# Reading a kinase minibinder, mutation by mutation

The starting design is a 65-residue minibinder, two helices joined by a loop, set against a cyclin-dependent kinase.

Target: MASPVPSQSSPERYVQAAEIGSGAYGIVYKARDTETGHFVALKSVRIPIGEEGMPVSTIREISLLRHLCQLDHPNIVKLLDVCDVMDVGRSEMMLTLVFELVDQDLAQYLERCPPPGLSSSTIKVLMQQLLSGVEYLHSHRVTHRDLKPQNILIACDKKLKLTDFGLSRVYSFQMALTPVVVTMWYRAPEVLLQASYATPVDMWSVGCIFAELHRRRPLFRGQSDKDQLHKIFEVIGLPPEDQWPDVALPWSSFRQTGQRSFLDLVQEICNHGLDLLERMLCFNPDHRITAEQSLSHSYFDDEQGDEEEEDDDDTEVEEEDDDEGVDVGQERSLSVASSRMSLSTDDSGSHSQFGVSDDSQSQEITPTNVR

Starting binder: SKLEKLYKELDKLLKQFYAEMLKIINEGDGPISEEQFKKLEKINKKIYKVRKKIKKEEKKEKKKK

The predicted pose of the binder on its target:
Amino acid sequence: MASPVPSQSSPERYVQAAEIGSGAYGIVYKARDTETGHFVALKSVRIPIGEEGMPVSTIREISLLRHLCQLDHPNIVKLLDVCDVMDVGRSEMMLTLVFELVDQDLAQYLERCPPPGLSSSTIKVLMQQLLSGVEYLHSHRVTHRDLKPQNILIACDKKLKLTDFGLSRVYSFQMALTPVVVTMWYRAPEVLLQASYATPVDMWSVGCIFAELHRRRPLFRGQSDKDQLHKIFEVIGLPPEDQWPDVALPWSSFRQTGQRSFLDLVQEICNHGLDLLERMLCFNPDHRITAEQSLSHSYFDDEQGDEEEEDDDDTEVEEEDDDEGVDVGQERSLSVASSRMSLSTDDSGSHSQFGVSDDSQSQEITPTNVR
Amino acid sequence: SKLEKLYKELDKLLKQFYAEMLKIINEGDGPISEEQFKKLEKINKKIYKVRKKIKKEEKKEKKKK
């Protein structure tokens, strides 16, 4: 009992103020916590009550999520409370997860960033935070499985926080109830191939996001699982047949096409960043760089040595770091909105930002492949 | 009715389960312990039994139509 207040049965600790998001996993509401006066984010989740009874394994997932959030890692969203449990027709349990409120997600942040986009130093800071959060999850044997810009929150001080992890059983049920278009653009090849997978799938997603921070558009924009694989192989090449997993889709379904360089697609990335990106976007999950190894990569070293030969000016005139931030007024961080961040090229499915599903059947991959 | 009594018992057991679940989630310092798991499963087994009785009783009412 952490709350200092009160004993009386108040039926409504959290008073909803507004809907602030939606997606494959439901609607997120902004609410005021009447005990603290702070705003919070509410997420209601539905959990089936089957013939075998209550879903104790799903409760184990929620308990793990709460535990991970109690350790106060700076790059993990805080789960503040779990409350408001009710049954829905005695066939489903509904409960509310109460999270700290964070200003926006990374997709919004990129959309709102003005030209010319994110600076190299900003990208490096964001990547360090993203990898720190992923490393934390992986060190606790948690695979996120669905890393994408919409699941990465950006606070007003540019702190990055991961959300929507550790609830795979909950989200699998909700996806079955509410058919939604699930973006496959960040999925690792082993997931698309329906092979076994583990924490390396998140490092593939991190690589896609890394490229997107530079490009301001998704790196691989497939229309189906197979099309996604084609787009991946156009860039990294078709792997040797002996690296192909034992899956139904045969290696022979794919042809070796011309290979595009990552430099063609991510032109402003530095040499150390390019090396890191290539190590993240490795087909073989056993050879893919880990989050821990990535944090030790030379991309995150201070660029000094040889690069300092450019001559530090003795006439240091200004601290330039803050000029852009100040210029956007005192509330907003840099925004990529002016770039149209390419909401655009697949805008035919443009409801992705507002979360109404319509295509889940066509991509029929059962999420039960998760270990 | 007998069916009404069964549904009242089910509602009581569900409330008991929810209370214990929220206690475990909000007051626990780590992953759910084996002792905590056994507490939930004990209530869950009672819920299962009551649901089985409800299903049987609803089947009887259908036959009486």

The binder's first helix runs from the target's R90, past M54, to a hydrophobic patch formed by I59, I62, V82 and M93. Its loop lies by the target's R60 and H67, and its second helix returns along V56 and the E51–M54 loop. The structures here are computed, so every effect on binding is a prediction, not a measurement.

## 1. Y18V and L40T

Binder Y18 spreads across the target's M54, V85, M86, D87 and M93, while binder L40 rests on V56. Is predicted binding preserved, improved or reduced by Y18V and L40T?

Reduced. Valine keeps only the target's M93, and threonine hardly reaches V56. Lost hydrophobic contact may be the cause, though either mutation could be responsible.

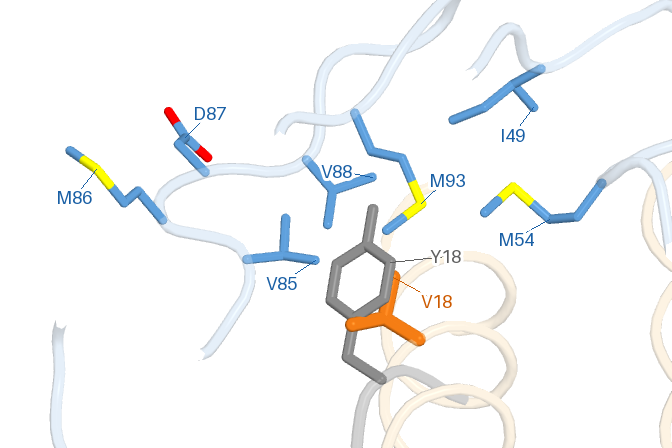
Y18V near the target's M54, V85 and M93, with the old side chain gray, the new one orange and target residues blue. Here and below, any dashes link polar atoms that lie close in one sampled model; some don't hold up in repeat predictions, and the text doesn't count them.

## 2. D11N, L14V, F37L and L40A

Binder D11 forms a salt bridge with the target's R90, L14 meets M54, F37 covers V56 and R60, and L40 touches V56. Is this variant likely to gain or lose affinity?

Likely to lose it. No reliable bound arrangement emerges. Removing a charge pair while shrinking three hydrophobic side chains may sacrifice too much at once.

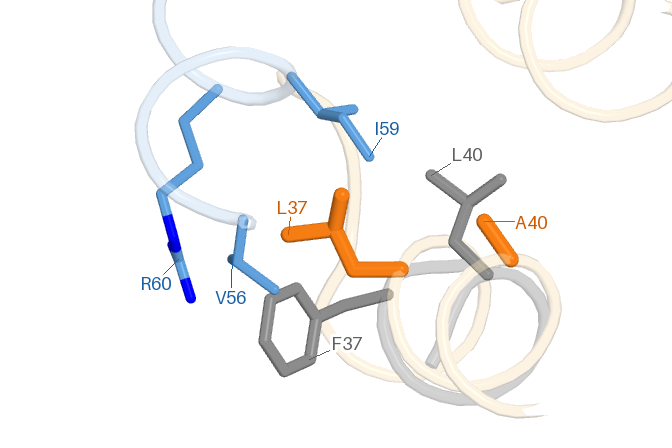
F37L and L40A beside the target's V56, I59 and R60.

## 3. Y7F and P31E

Binder Y7 leans on the target's R90, and P31 on its H67. Do Y7F and P31E disrupt the modelled association?

No, it is essentially unaffected. Phenylalanine still meets the target's R90, suggesting the hydroxyl is dispensable, and glutamate only brushes S63. The starting design stays.

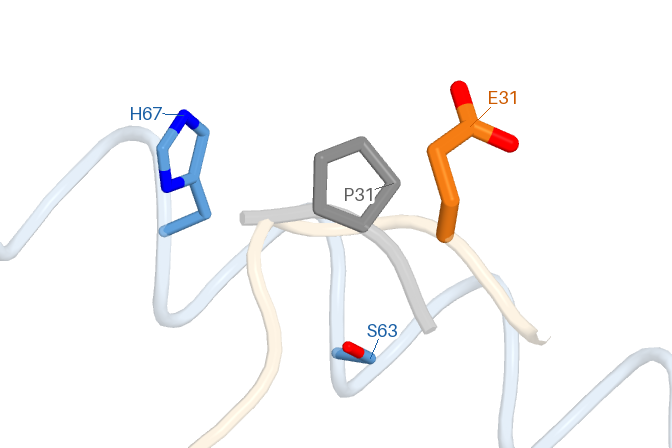
P31E near the target's S63 and H67.

## 4. G30Y, F37M and R51V

Binder G30 skims the target's S63 and H67, F37 covers V56 and R60, and R51 touches I49 and hydrogen-bonds to R90's backbone. Is predicted binding weaker or stronger with these mutations?

Neither. Tyrosine settles against the target's S63, L64 and H67, methionine retains phenylalanine's partners, and valine loses touch. Gains and losses may cancel, and none is kept.

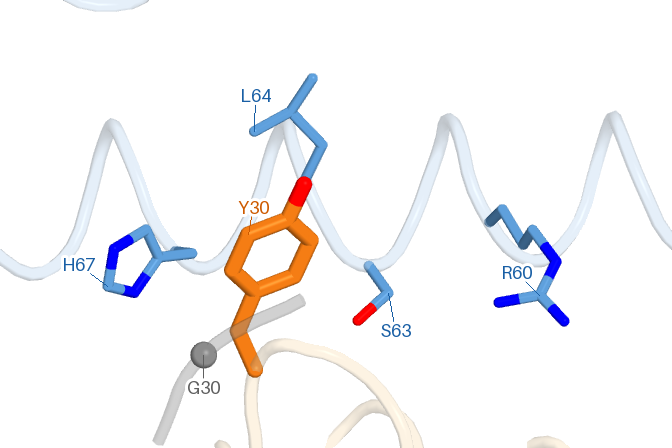
G30Y beside the target's R60, S63, L64 and H67.

## 5. L14S, I25S and N44T

Binder L14 meets the target's M54, and I25 nestles among I59, I62, S63, R66 and V82. Binder N44 touches the target's G53 and hydrogen-bonds to M54's backbone. How do these mutations affect predicted binding?

Very unfavourably, and the binder's placement becomes uncertain. Serine is a poor filler for a largely hydrophobic pocket, and threonine may be too short for asparagine's hydrogen bond.

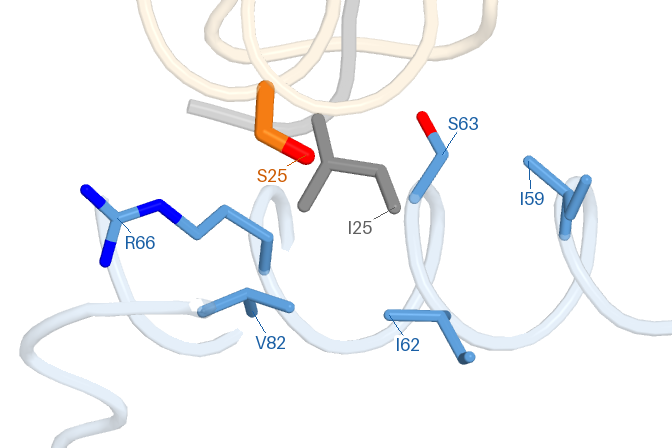
I25S, overlaid on the earlier pose, among the target's I59, I62, S63, R66 and V82.

## 6. F17Y, I25P, I32E and R51Y

Binder F17 covers the target's M54 and V56, I25 fills the I59–V82 pocket, I32 meets R60, and R51 reaches I49 and R90. Is predicted binding preserved, improved or reduced?

Reduced, again without a dependable pose. Proline could distort the first helix at its pocket contact, but three other mutations share the suspicion.

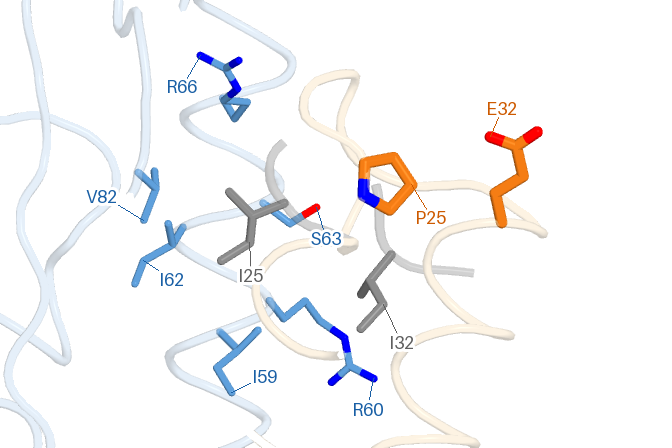
I25P and I32E, overlaid on the earlier pose, near the target's I59, R60, I62 and V82.

## 7. I32M and F37Q

Binder I32 and F37 both lie against the target's R60, and F37 also touches V56. Is affinity likely to rise or fall with I32M and F37Q?

Likely to rise, making this the best design so far. M32 adds backbone-mediated hydrogen bonds with the target's R60 and S63, while Q37 hydrogen-bonds to R60 and still touches V56. Arginine's charged tip plausibly welcomes a polar partner, though the pair shares the credit.

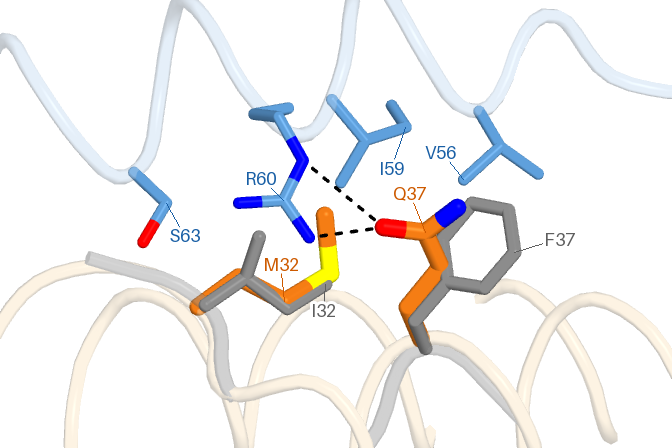
I32M and F37Q around the target's V56, R60 and S63.

## 8. Y7G, L40Q and Y48K

Binder Y7 rests on the target's R90, L40 on V56 and I59, and Y48 on E52. Do these mutations disrupt the modelled association?

Yes, it weakens. Lysine gains a hydrogen bond to the backbone of the target's E52, but glycine nearly loses R90 and glutamine loses I59. Those losses probably dominate, and glycine may also loosen the helix.

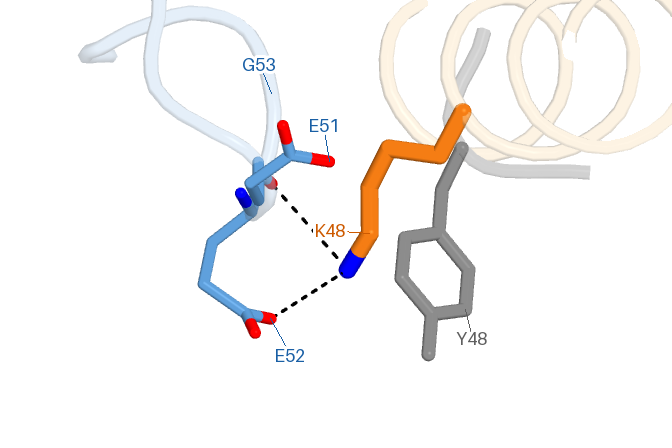
Y48K beside the target's E51, E52 and G53.

## 9. L14Q and E20L

Binder L14 now only grazes the target's D87 and R90, and E20 has no consistent partner. Weaker or stronger, in the prediction?

Neither. Q14 lightly touches the target's I49, M54 and D87, and L20 remains uninvolved. Little contact is at stake, and neither mutation is kept.

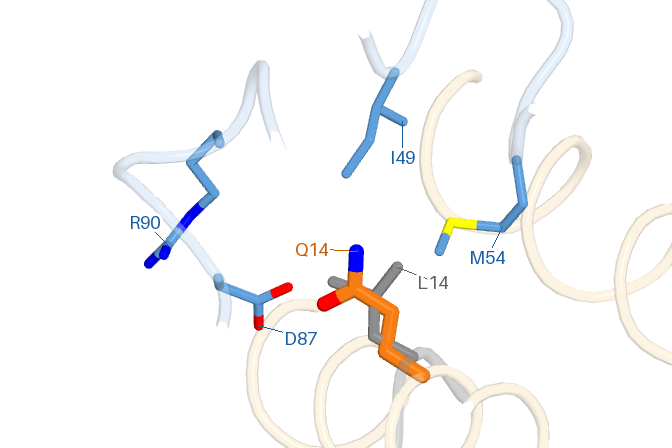
L14Q near the target's I49, M54, D87 and R90.

## 10. I47V and Y48R

Binder I47 currently makes no lasting target contact, while Y48 lies on the target's E52. What is the predicted effect of I47V and Y48R?

Neutral. V47 stays clear, and R48 meets the target's G53 and hydrogen-bonds to E52's backbone. The added bond brings no evident benefit, and the step 7 design stands.

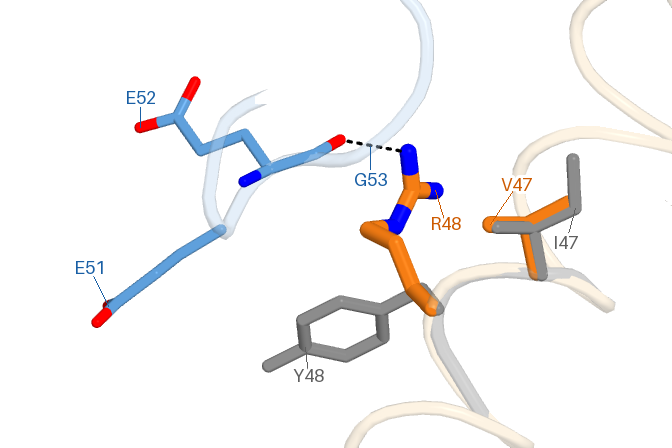
Y48R and I47V by the target's E51, E52 and G53, with the old binder overlaid on the new pose.

## 11. Y18T, M21G, K45R and Y48R

Binder Y18 touches the target's M54, V85, D87 and M93, M21 touches I59, V85 and M93, and Y48 meets E52. Binder K45 has no regular partner. Is predicted binding preserved, improved or reduced?

Improved, and all four carry forward. T18 meets the target's D84 and M93, G21 just reaches I59, and R48 bonds to E52's backbone. R45 stays free.

Binder L22 trades the target's V85 for C83 and D84. Shrinking positions 18 and 21 together may let the helix reseat against that strand, which step 1's valine, with M21 still present, may not have allowed.

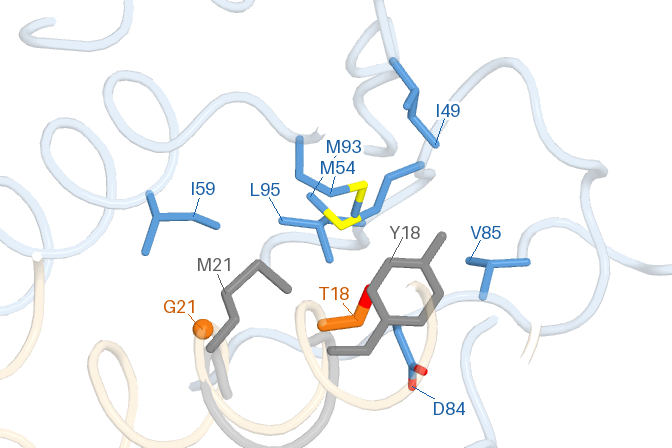
Y18T and M21G facing the target's I59, D84, V85 and M93.

## 12. L22H, I25V and N26F

Binder L22 lies along the target's V82–D84, I25 fills the neighbouring pocket, and N26 hydrogen-bonds to V82's backbone. Is this variant likely to gain or lose affinity?

Likely to lose a great deal. H22 turns to the target's M1 and P6, V25 keeps only I62 and R66, and F26 touches V82 without the hydrogen bond. New backbone bonds with the target's R66 apparently cannot replace the grip on the strand and pocket.

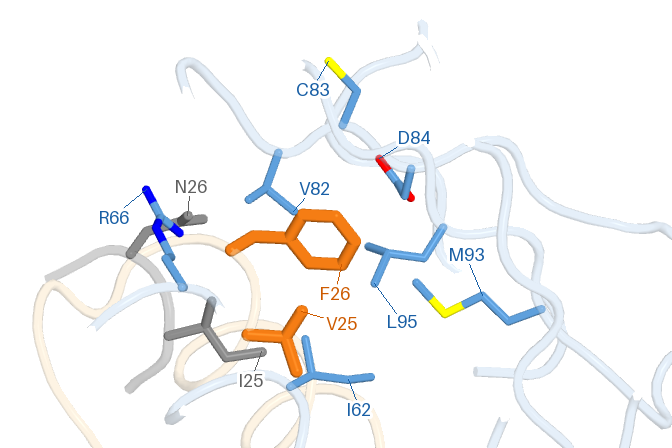
I25V and N26F near the target's I62, R66 and V82.

## 13. L14Q, I47V and R51M

Binder L14 now meets the target's M54 and R90, I47 grazes M54, and R51 hydrogen-bonds to the G50 and R90 backbones. Do these mutations disrupt the modelled association?

No, they promote it, giving a new best design so far. Q14 keeps the target's M54 and bonds to R90's backbone, V47 sits against M54, and M51 only skims the G50–G53 loop.

L14Q and I47V appeared in neutral steps before. The gain could come from R51M, the combination or the changes made in step 11.

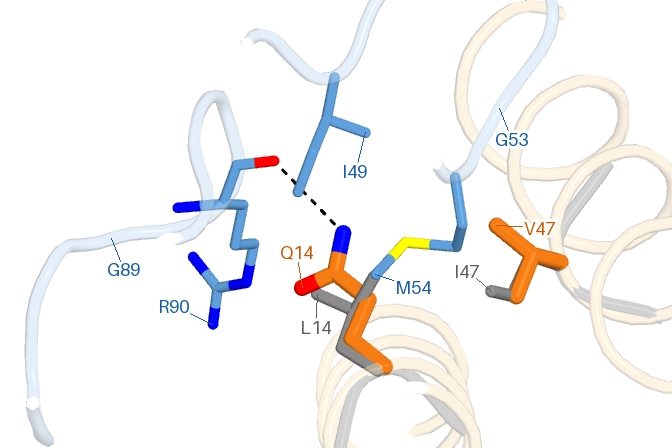
L14Q and I47V around the target's G53, M54 and R90.

## 14. M32I, L40F, V47A and M51K

Binder M32 touches the target's R60 and shares a backbone hydrogen bond with S63. Binder L40 covers the target's V56 and I59, V47 meets M54, and M51 skims G50. Is predicted binding weaker or stronger?

Much weaker. I32 loses the bond to the target's S63, A47 scarcely reaches M54, and Q14's bond to R90 disappears. F40 keeps its partners and K51 bonds to the target's G50 backbone, but the scattered losses seem to outweigh this.

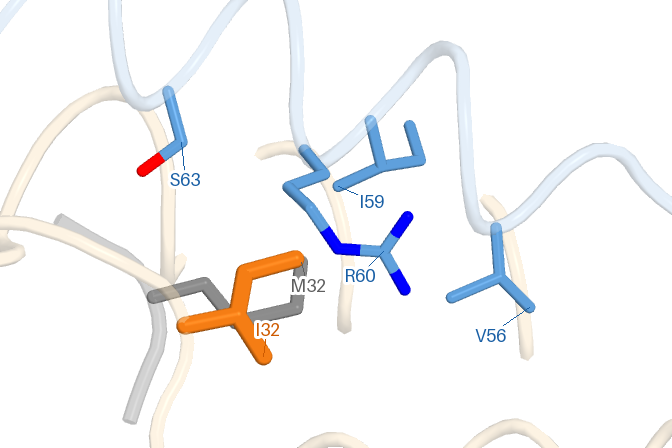
M32I near the target's V56, I59, R60 and S63.

## 15. E35K, Q37S, K55A and K64A

Binder Q37 hydrogen-bonds to the target's R60, K55 brushes E51, and E35 and K64 lack stable partners. How do these mutations affect predicted binding?

Neutrally. Serine preserves the bond to the target's R60 and the others make no lasting contact, which probably explains the tie. None is kept.

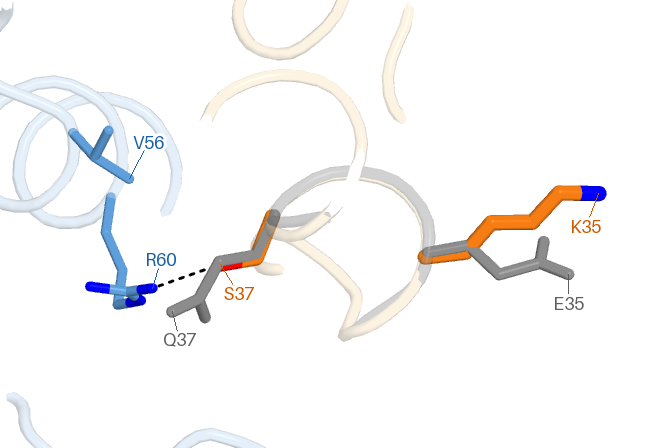
Q37S and E35K, with the target's V56 and R60.

## 16. Y7E, Q14M, K23W and K55A

Binder Y7 and Q14 hold the target's R90, with Q14 also on M54. Binder K23 is free, and K55 brushes the target's E51. Is predicted binding preserved, improved or reduced?

Sharply reduced, and the binder shifts. E7 pairs with the target's R90, but D11's salt bridge and position 14's backbone bond are lost. M14 meets the target's I49, M54 and M93, while W23 finds V5, P6 and R66. These new contacts may pull the helix out of its better seat.

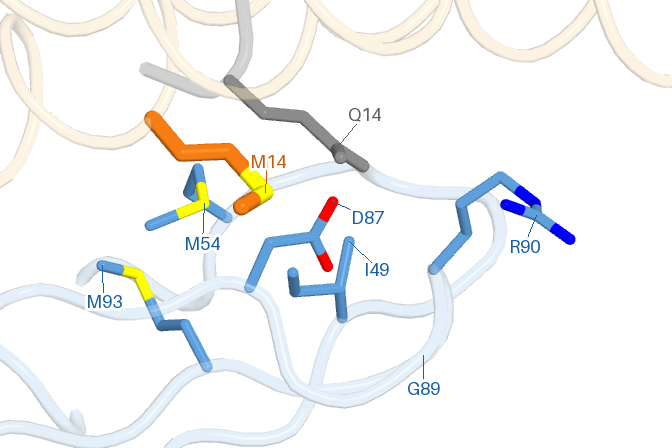
Q14M among the target's I49, M54, R90 and M93.

## 17. K8R and K39Q

Neither K8 nor K39 of the binder consistently contacts the target. Is affinity likely to rise or fall with K8R and K39Q?

Likely neither. Both replacements also stay out of the interface, and they are not kept.

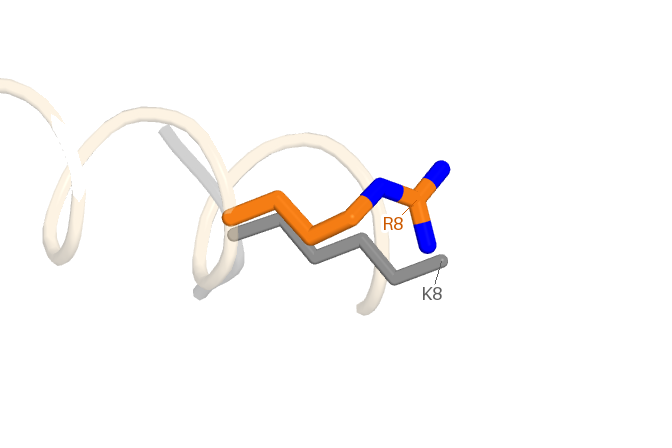
K8R, with no target residue close enough to draw.

## What the predictions favor

The best design overall comes from step 13 and combines L14Q, Y18T, M21G, I32M, F37Q, K45R, I47V, Y48R and R51M. It is predicted to bind far better than the start, with a confidently modelled interface.

Final binder: SKLEKLYKELDKLQKQFTAEGLKIINEGDGPMSEEQQKKLEKINRKVRKVMKKIKKEEKKEKKKK

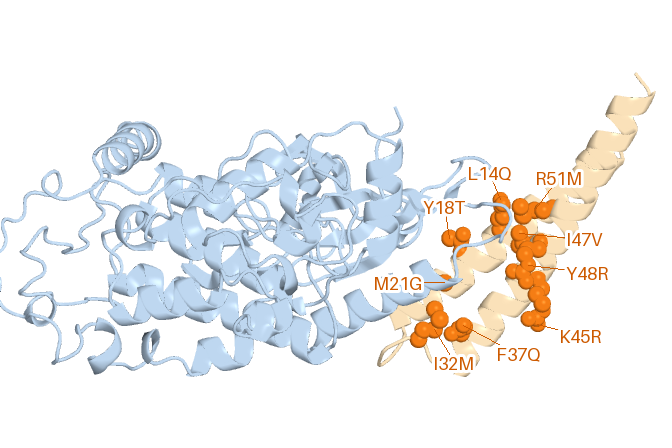
The final complex, with the target pale blue, the binder pale orange and side chains that differ from the start as orange spheres.

The predictions favor a hydrophobic core: binder I25 in the target's I59–I62–V82 pocket, L22 along V82–D84, F17 over M54, V56 and M93, and L40 on V56 and I59. Small residues at binder positions 18 and 21, taken together, suit the approach to the strand.

Around that core, the favored side chains are mostly polar. Binder D11 and Q14 engage the target's R90, alongside an aromatic ring at position 7. Glutamine or serine at 37 bonds to the target's R60, which M32 also touches. Binder N26, N44 and R48 hydrogen-bond to exposed target backbone.

The predictions discourage replacing I25 or L40, removing the ring at position 7, and trading established hydrogen bonds for bulk. Because mutations always came in groups, these are patterns across variants, and no single residue's contribution is isolated.